Tuning an antibody against a cyclic nucleotide-binding domain

A phenylalanine flanked by two acidic residues sits in a loop of our target, a cyclic nucleotide-binding domain-containing protein from Alphaproteobacteria. The binder facing it is an antibody Fv, made of heavy and light variable domains.

The target sequence: MNTTLEMMEKIPFFSGFSHEEKKLLAVSDRSFVRFKDGEVIIQQGDFENSAVFIILTGSASVRKEEYHNHIIDYIETGSIVGEAAFLVNGRSRMASIIADGVVETFTLDRNTLEQFDCALQLKITRKLAEIIVERLDKMHGAMAALID

The starting design: VH: DVQLQESGPSLVKPSQTLSLTCSVTGDFASDKSWSWIRKFPGNRLEYMGYVKYDGRTRYNPSLKSRISITRDTSKNQYYLDLNSVTTEDTATYYCANKRLYYWGQGTLVTVSA VL: DIVLTQSPATLSVTPGNSVSLSCRASQSVGIELHWYQQKSHESPRLLIKYASKLQSGIPSRFSGSGSGTDFTLSINSVETEDFGMYFCQQSFYFPLTFGGGTKLEIK

Folding the sequences together gives this model.
Amino acid sequence: MNTTLEMMEKIPFFSGFSHEEKKLLAVSDRSFVRFKDGEVIIQQGDFENSAVFIILTGSASVRKEEYHNHIIDYIETGSIVGEAAFLVNGRSRMASIIADGVVETFTLDRNTLEQFDCALQLKITRKLAEIIVERLDKMHGAMAALID
Amino acid sequence: DVQLQESGPSLVKPSQTLSLTCSVTGDFASDKSWSWIRKFPGNRLEYMGYVKYDGRTRYNPSLKSRISITRDTSKNQYYLDLNSVTTEDTATYYCANKRLYYWGQGTLVTVSA
Amino acid sequence: DIVLTQSPATLSVTPGNSVSLSCRASQSVGIELHWYQQKSHESPRLLIKYASKLQSGIPSRFSGSGSGTDFTLSINSVETEDFGMYFCQQSFYFPLTFGGGTKLEIK
Repeated sequence: MNTTLEMMEKIPFFSGFSHEEKKLLAVSDRSFVRFKDGEVIIQQGDFENSAVFIILTGSASVRKEEYHNHIIDYIETGSIVGEAAFLVNGRSRMASIIADGVVETFTLDRNTLEQFDCALQLKITRKLAEIIVERLDKMHGAMAALID
Repeated sequence: DVQLQESGPSLVKPSQTLSLTCSVTGDFASDKSWSWIRKFPGNRLEYMGYVKYDGRTRYNPSLKSRISITRDTSKNQYYLDLNSVTTEDTATYYCANKRLYYWGQGTLVTVSA
Repeated sequence: DIVLTQSPATLSVTPGNSVSLSCRASQSVGIELHWYQQKSHESPRLLIKYASKLQSGIPSRFSGSGSGTDFTLSINSVETEDFGMYFCQQSFYFPLTFGGGTKLEIK
């Protein structure tokens, strides 16, 4: 519990949450999941699992079937994955996320989100939207560099 | 290399349960989920649902509680049950892997009094 | 459910000519749009996955393009073995859905 809250304090996603809010986020025993080396965190094409994951320690690889399951990207500590299926009901997982060594995550599924009061749900959703905007901005920057 | 074969009755009476079997052979280590799809007269295809190797399922909402997909992993067989059929359920039924890369030959099931 | 609208419904072509088949999605499906061929009395055969990725064993005269809502299957220099039905299918949202098909027939 204390070590878990200490890990959350180091992760930018949680920086805008109060101590009480962080405790509410950590109340479920299933909010913290540890993965072994090579374990599947997210399976591409999955419709049953809508959880979002925040990497607390470790790193993971991103693989897509359309690129022959080669590693196309890496996920670092502090990164958030799986937000699309968490935010949009019925969406498929667009990539596989595989643990690279031991990975510790904070995870939140839609059922758990819906049990929080509306203010907390809004705050979580807003933080995820901000991350998506940051990713869009980085993509636009990368595309502009290729046009030059 | 994966091979799929559907089997079951070709004629079913209205209000009965349509029951089909999909037998899977070959190298299927990378495929852990199996789907059922049907093709109606007039070439309309409908995805029905899937079952994972661990028994979890997901079904097209259009079929509501009428559908059940189950498995027997010791036999590499996957089963479709569709309850309370009508003539509107007349179609060619296919099993396939989850990504729909490998399809069975299909079996025509006619629902008729 | 995502509706996939294919056009034209029927396409008559002389072998050797090139054709394009259209699939339009009712909302964005990203690149998770796949193309199948089905000949009479056969099961569907995957041609293109993820909008543009040619399936192993499929002739290079087949190609796919598009993203979001508008997708195209192209057949360069149609051969007599290419006649049959063509379906698009999306895997972005559950349930998976198929287009109504385009029939490719000899002119």

Numbering runs sequentially along each chain and follows no antibody scheme. Binder residues are marked heavy or light. The phenylalanine is target Phe47, and the site spans target loops Gln44 to Glu48, Glu65 to Tyr67, and Val88 to Met94.

Each trial makes one or more substitutions in the baseline, the best design so far. Every structure, gain, loss and tie here is a computational estimate, with nothing measured.

The first trial, heavy Lys98Phe, is predicted to destabilize the complex. The lysine hydrogen-bonds to the backbone of target Gly45, which a phenyl ring cannot do. That may explain the loss, though the variant cannot be placed reliably on the target. The lysine stays.

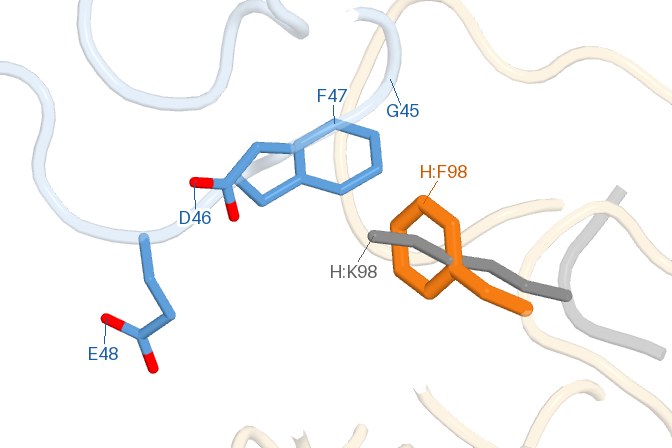
Heavy Lys98Phe, with the old side chain in gray, the new one in orange, and target Gly45 through Glu48 in blue. These views use one predicted model apiece and draw its polar contacts as dashes; only those that persist from model to model count as bonds in the text.

The variant with light Glu32Asp, Phe92Asn and Leu96Phe is predicted to bind far less tightly than the baseline, and is dropped. In the baseline, light Glu32 hydrogen-bonds to target Ser92, light Phe92 lies against target Arg91 and Met94, and light Leu96 meets target Phe47. Shorter reach, lost hydrophobic surface or crowding could each hurt, but there is no dependable structure to consult.

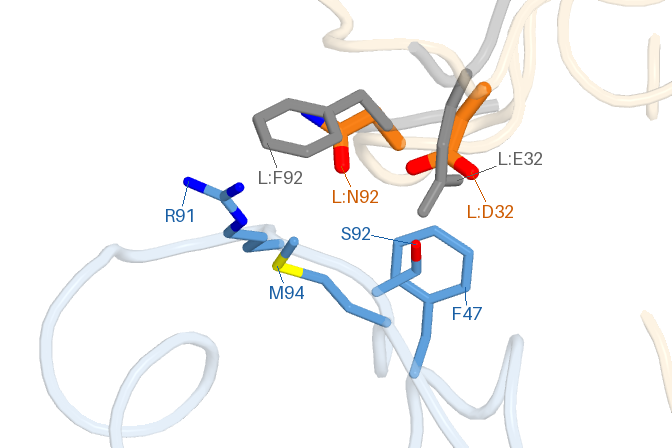
Light Phe92Asn and Glu32Asp, with target Phe47, Arg91, Ser92 and Met94.

With light Lys53Asn, Phe92Tyr and Leu96Val in place, the binder is expected to hold the target more loosely. Light Asn53 gains a hydrogen bond to the backbone of target Glu66, and light Tyr92 gains one to target Arg91. However, the tyrosine loses contact with target Met94, and the smaller valine may cover target Phe47 less well. The new bonds apparently cannot compensate, so the baseline stands.

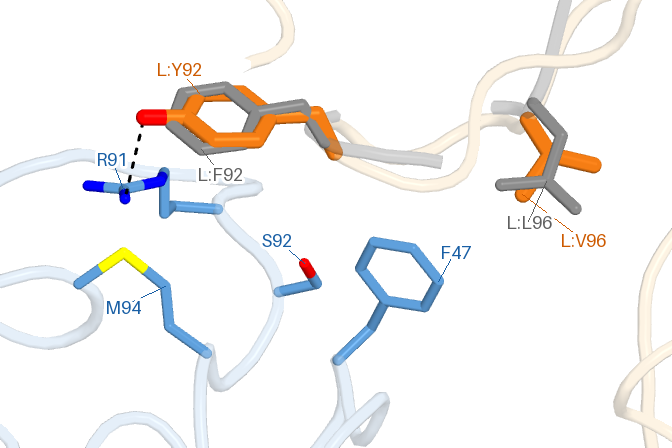
Light Phe92Tyr and Leu96Val, with target Phe47, Arg91, Ser92 and Met94.

Light Ser91Asp gives a binder modelled to engage the target about as tightly as the baseline does. This position hydrogen-bonds to target Ser92 through its backbone, which either residue can supply. Elsewhere, heavy Lys98 gains a salt bridge to target Glu48 while light Glu32 loses its bond to target Ser92, perhaps an even trade. The substitution is not kept.

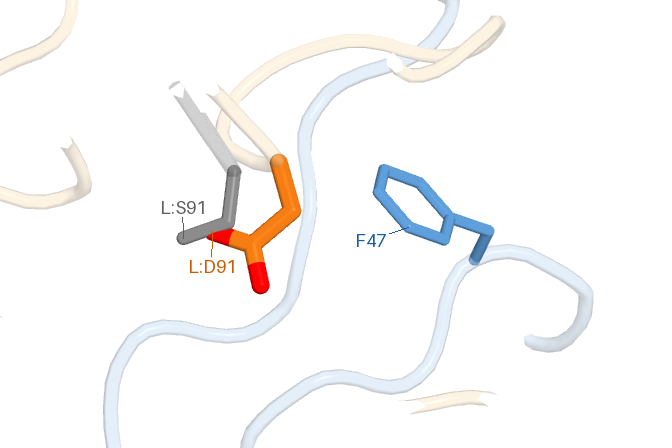
Light Ser91Asp beside target Phe47.

Heavy Arg58Phe, in CDR-H2, is predicted to favor binding and becomes part of the baseline. The arginine touches target Phe47 and hydrogen-bonds to its backbone, whereas the phenylalanine rests against target Glu48. Across the interface, light Lys49 gains a salt bridge to target Glu65 and light Lys53 settles against target Glu66, so some of the benefit may come from a shift in the overall fit.

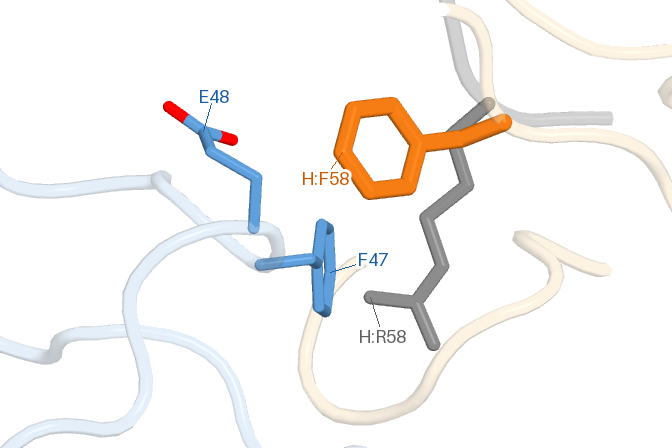
Heavy Arg58Phe beside target Phe47 and Glu48.

Heavy Arg99Lys leaves the computed stability of the complex about unchanged. Lysine keeps the salt bridge to target Glu65, but gives up the arginine's packing there and its hydrogen bond to the backbone of target Gln44. Positive charge therefore seems to be the main requirement. The baseline retains arginine.

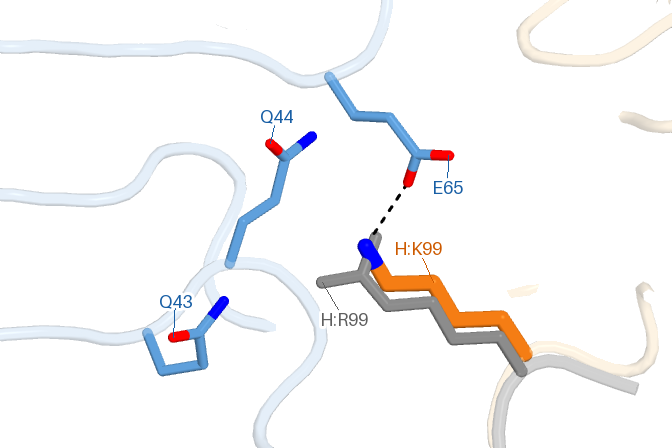
Heavy Arg99Lys, with target Gln43, Gln44 and Glu65.

The light Ser91Glu and Tyr93Trp variant is predicted to bind less tightly than the baseline. The glutamate preserves the backbone bond to target Ser92, and the tryptophan spreads beyond target Arg91 onto Val88 and Gly90. But salt bridges disappear between heavy Lys98 and target Asp46, and between light Lys49 and target Glu65. Those losses may outweigh the broader packing, and the pair is set aside.

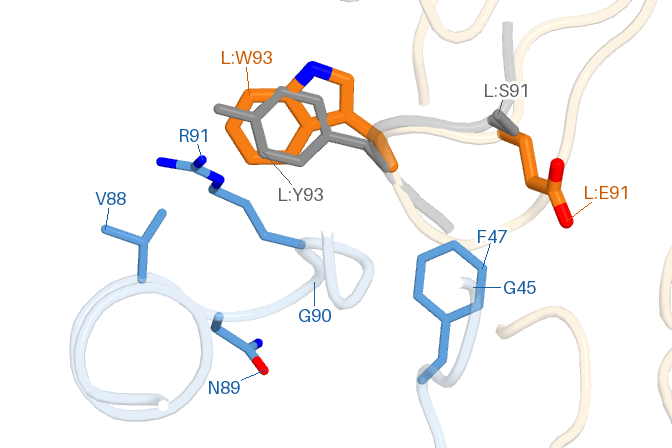
Light Tyr93Trp and Ser91Glu, with target Gly45, Phe47 and Val88 through Arg91.

Once heavy Lys52Asn, light Tyr50Asn and light Leu96Tyr are introduced, predicted binding is far looser, so none is kept. The original residues provide, respectively, a salt bridge to target Glu48, a ring against target Glu65 and Glu66, and packing against target Phe47. Asparagine offers neither charge nor ring, and tyrosine may be too bulky, but the variant's placement is too uncertain to confirm any of this.

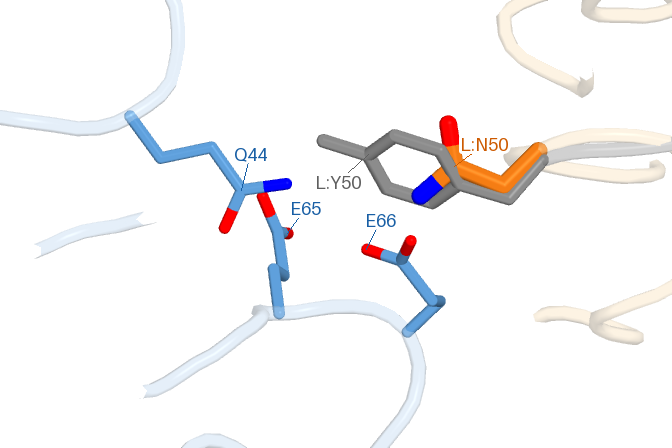
Light Tyr50Asn, with the variant laid onto the earlier design's pose, near target Gln44, Glu65 and Glu66.

The binder bearing light Tyr93Gln and Phe94Leu is expected to engage the target far less tightly than the baseline does. Light Tyr93 normally leans on target Arg91, and light Phe94 on target Phe47. No trustworthy arrangement emerges for the variant, but a plausible reading is that at least one of these flat aromatic faces matters. Both rings stay.

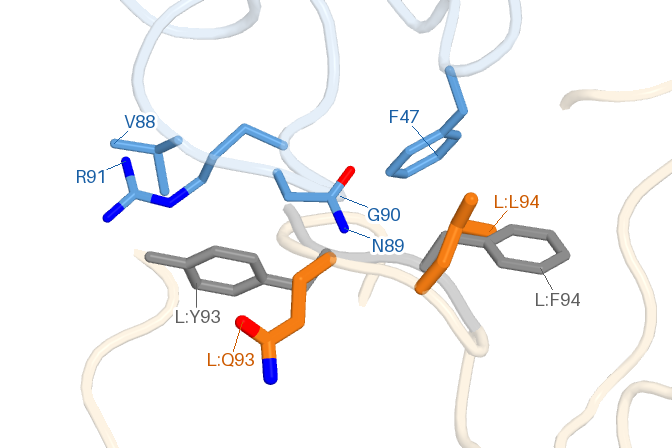
Light Tyr93Gln and Phe94Leu, with target Phe47 and Val88 through Arg91.

Light Ile31Thr and Tyr50Phe together favor binding in the prediction, and both join the baseline. The threonine only grazes target Glu66, where the isoleucine makes firm contact. The phenylalanine loses the tyrosine's hydrogen bond to target Glu65 but still lies against target Glu65 and Glu66. The hydroxyl thus looks dispensable, although the contacts do not explain the gain.

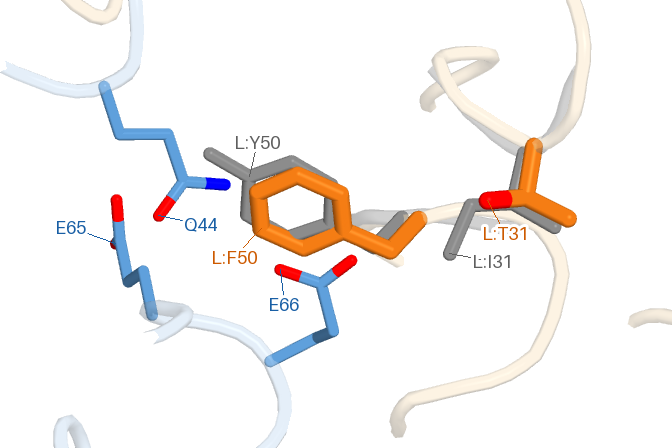
Light Tyr50Phe and Ile31Thr, with target Gln44, Glu65 and Glu66.

Light Glu32Asn with Phe94Pro is predicted to destabilize the complex greatly, and the baseline holds. The asparagine still touches target Met94 and the proline still touches target Phe47, but the backbone hydrogen bond from light position 94 to target Gly90 is gone. Proline has no amide hydrogen to donate, making it the likelier cause, though neither substitution is tested alone.

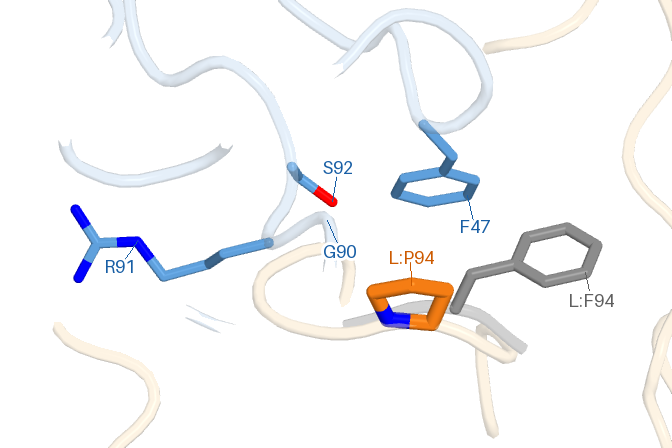
Light Phe94Pro, with target Phe47, Gly90, Arg91 and Ser92.

The variant combining light Gly30Ile, Ser91Asp and Phe92Leu is computed to bind more tightly than the baseline, and replaces it. Light Ile30 reaches target Met94, where glycine makes no lasting contact. Light Leu92 keeps the packing against target Arg91 and Met94, and the backbone bonds to target Ser92 survive. Since the aspartate was neutral alone, the gain may come from the aliphatic pair, despite light Glu32 now sitting near the like charge of target Glu66.

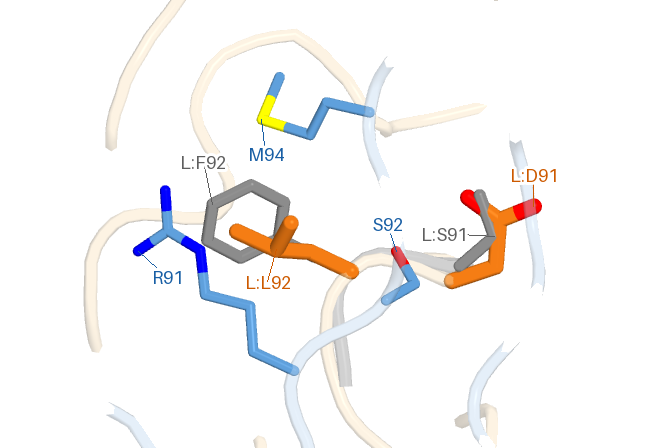
Light Phe92Leu and Ser91Asp, with target Arg91, Ser92 and Met94.

With light Leu92Tyr and Tyr93Glu installed, the binder is predicted to hold the target more loosely. The tyrosine adds a hydrogen bond to target Arg91 and the glutamate a salt bridge to it, while contact with target Val88 is lost. Polar groups must shed water to pair up, so these bonds may not repay the loss of the ring at light position 93. Neither substitution is kept.

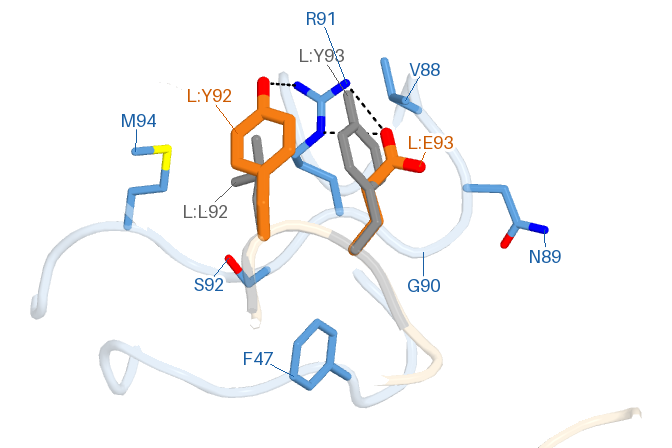
Light Leu92Tyr and Tyr93Glu, with target residues including Val88, Gly90, Arg91 and Met94.

The binder carrying heavy Asp54Asn and Phe58Val is modelled to engage the target more tightly, and becomes the baseline. The valine touches target Phe47 as well as Glu48. Heavy Tyr50 now meets target Phe47 and hydrogen-bonds to its backbone and to target Asp46, although heavy Lys98 loses its salt bridges. The smaller valine may let this loop nestle closer. Heavy position 54 makes no persistent contact in either form, but removing its charge near an acidic loop could also help.

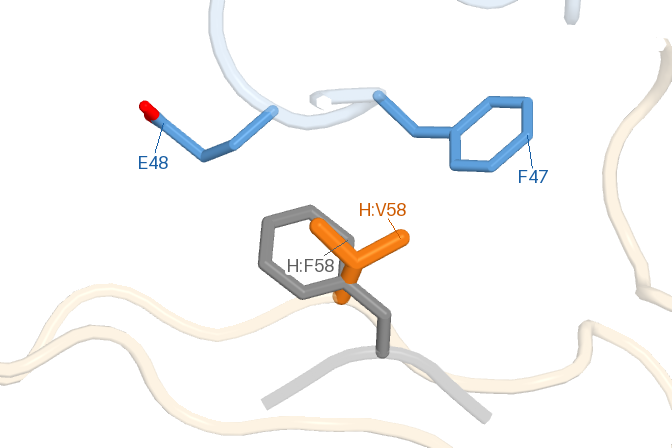
Heavy Phe58Val beside target Phe47 and Glu48.

Light Gln55His and Asp91Ser have a roughly neutral influence on predicted binding, and are not adopted. Neither residue at light position 55 holds a contact with the target. The serine only brushes target Phe47 and Ser92, losing the backbone bond, but light Glu32 is no longer close to target Glu66. These effects may cancel.

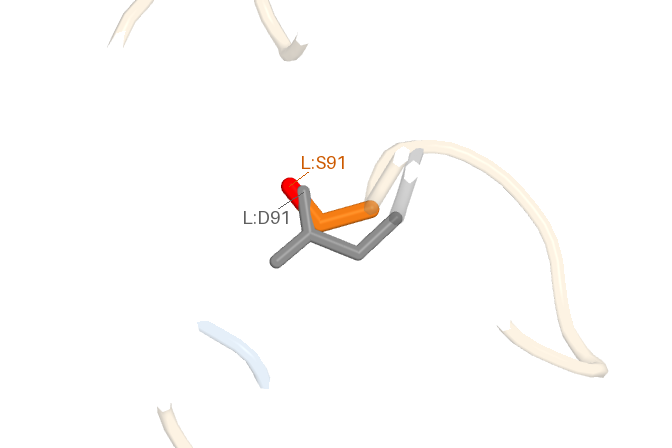
Light Asp91Ser, with no target residue near enough to draw.

Light Glu32Asp with Tyr93Ala is expected to destabilize the complex, so the baseline is unchanged. The shorter aspartate escapes target Glu66 but loses contact with target Met94, as does light Ile30. The alanine gives up the tyrosine's packing and hydrogen bond with target Arg91. Relieving the repulsion apparently does not make up for so much lost contact.

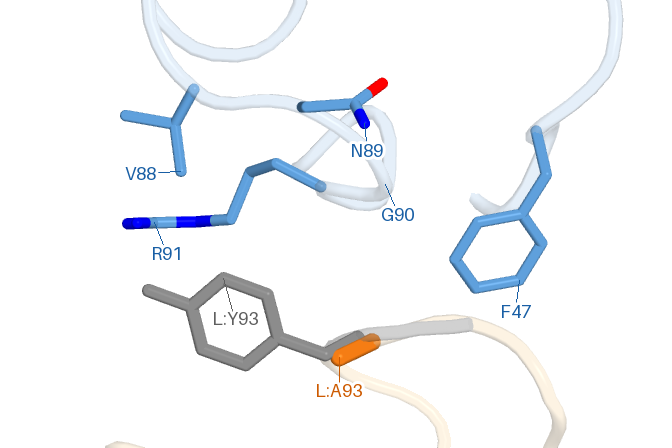
Light Tyr93Ala, with target Phe47 and Val88 through Arg91.

The best design overall differs from the start by heavy Asp54Asn and Arg58Val, plus light Gly30Ile, Ile31Thr, Tyr50Phe, Ser91Asp and Phe92Leu. It is predicted to bind far better than the starting design, and its interface is modelled with confidence.

Its sequence: VH: DVQLQESGPSLVKPSQTLSLTCSVTGDFASDKSWSWIRKFPGNRLEYMGYVKYNGRTVYNPSLKSRISITRDTSKNQYYLDLNSVTTEDTATYYCANKRLYYWGQGTLVTVSA VL: DIVLTQSPATLSVTPGNSVSLSCRASQSVITELHWYQQKSHESPRLLIKFASKLQSGIPSRFSGSGSGTDFTLSINSVETEDFGMYFCQQDLYFPLTFGGGTKLEIK

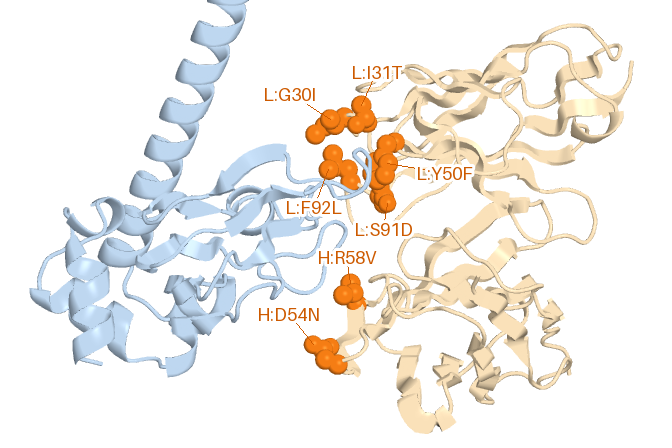
The whole final complex, with the target in pale blue, the binder in pale orange, and side chains that differ from the start as orange spheres.

The predictions favor a binder that surrounds target Phe47 with well-fitting hydrophobic side chains: heavy Tyr50 and Val58, and light Phe94 and Leu96. Around these, positive charges answer the target's acids, with heavy Lys52 at target Asp46 and Glu48, heavy Arg56 at target Glu48, and arginine or lysine at heavy position 99 for target Glu65. Heavy Lys98 supplies a hydrogen bond to the backbone of target Gly45.

On the light chain, they favor aromatic rings at position 50, against target Glu65 and Glu66, and at position 93, against target Arg91. Aliphatic residues at light positions 30 and 92 suit target Met94, and the CDR-L3 backbone should remain free to hydrogen-bond with target Gly90 and Ser92.

The predictions disfavor phenylalanine at heavy position 98. They also go against variants that put proline at light position 94, replace light Glu32, Tyr93 or Leu96, or trade packing for extra polar bonds, though those warnings all come from substitutions made in groups.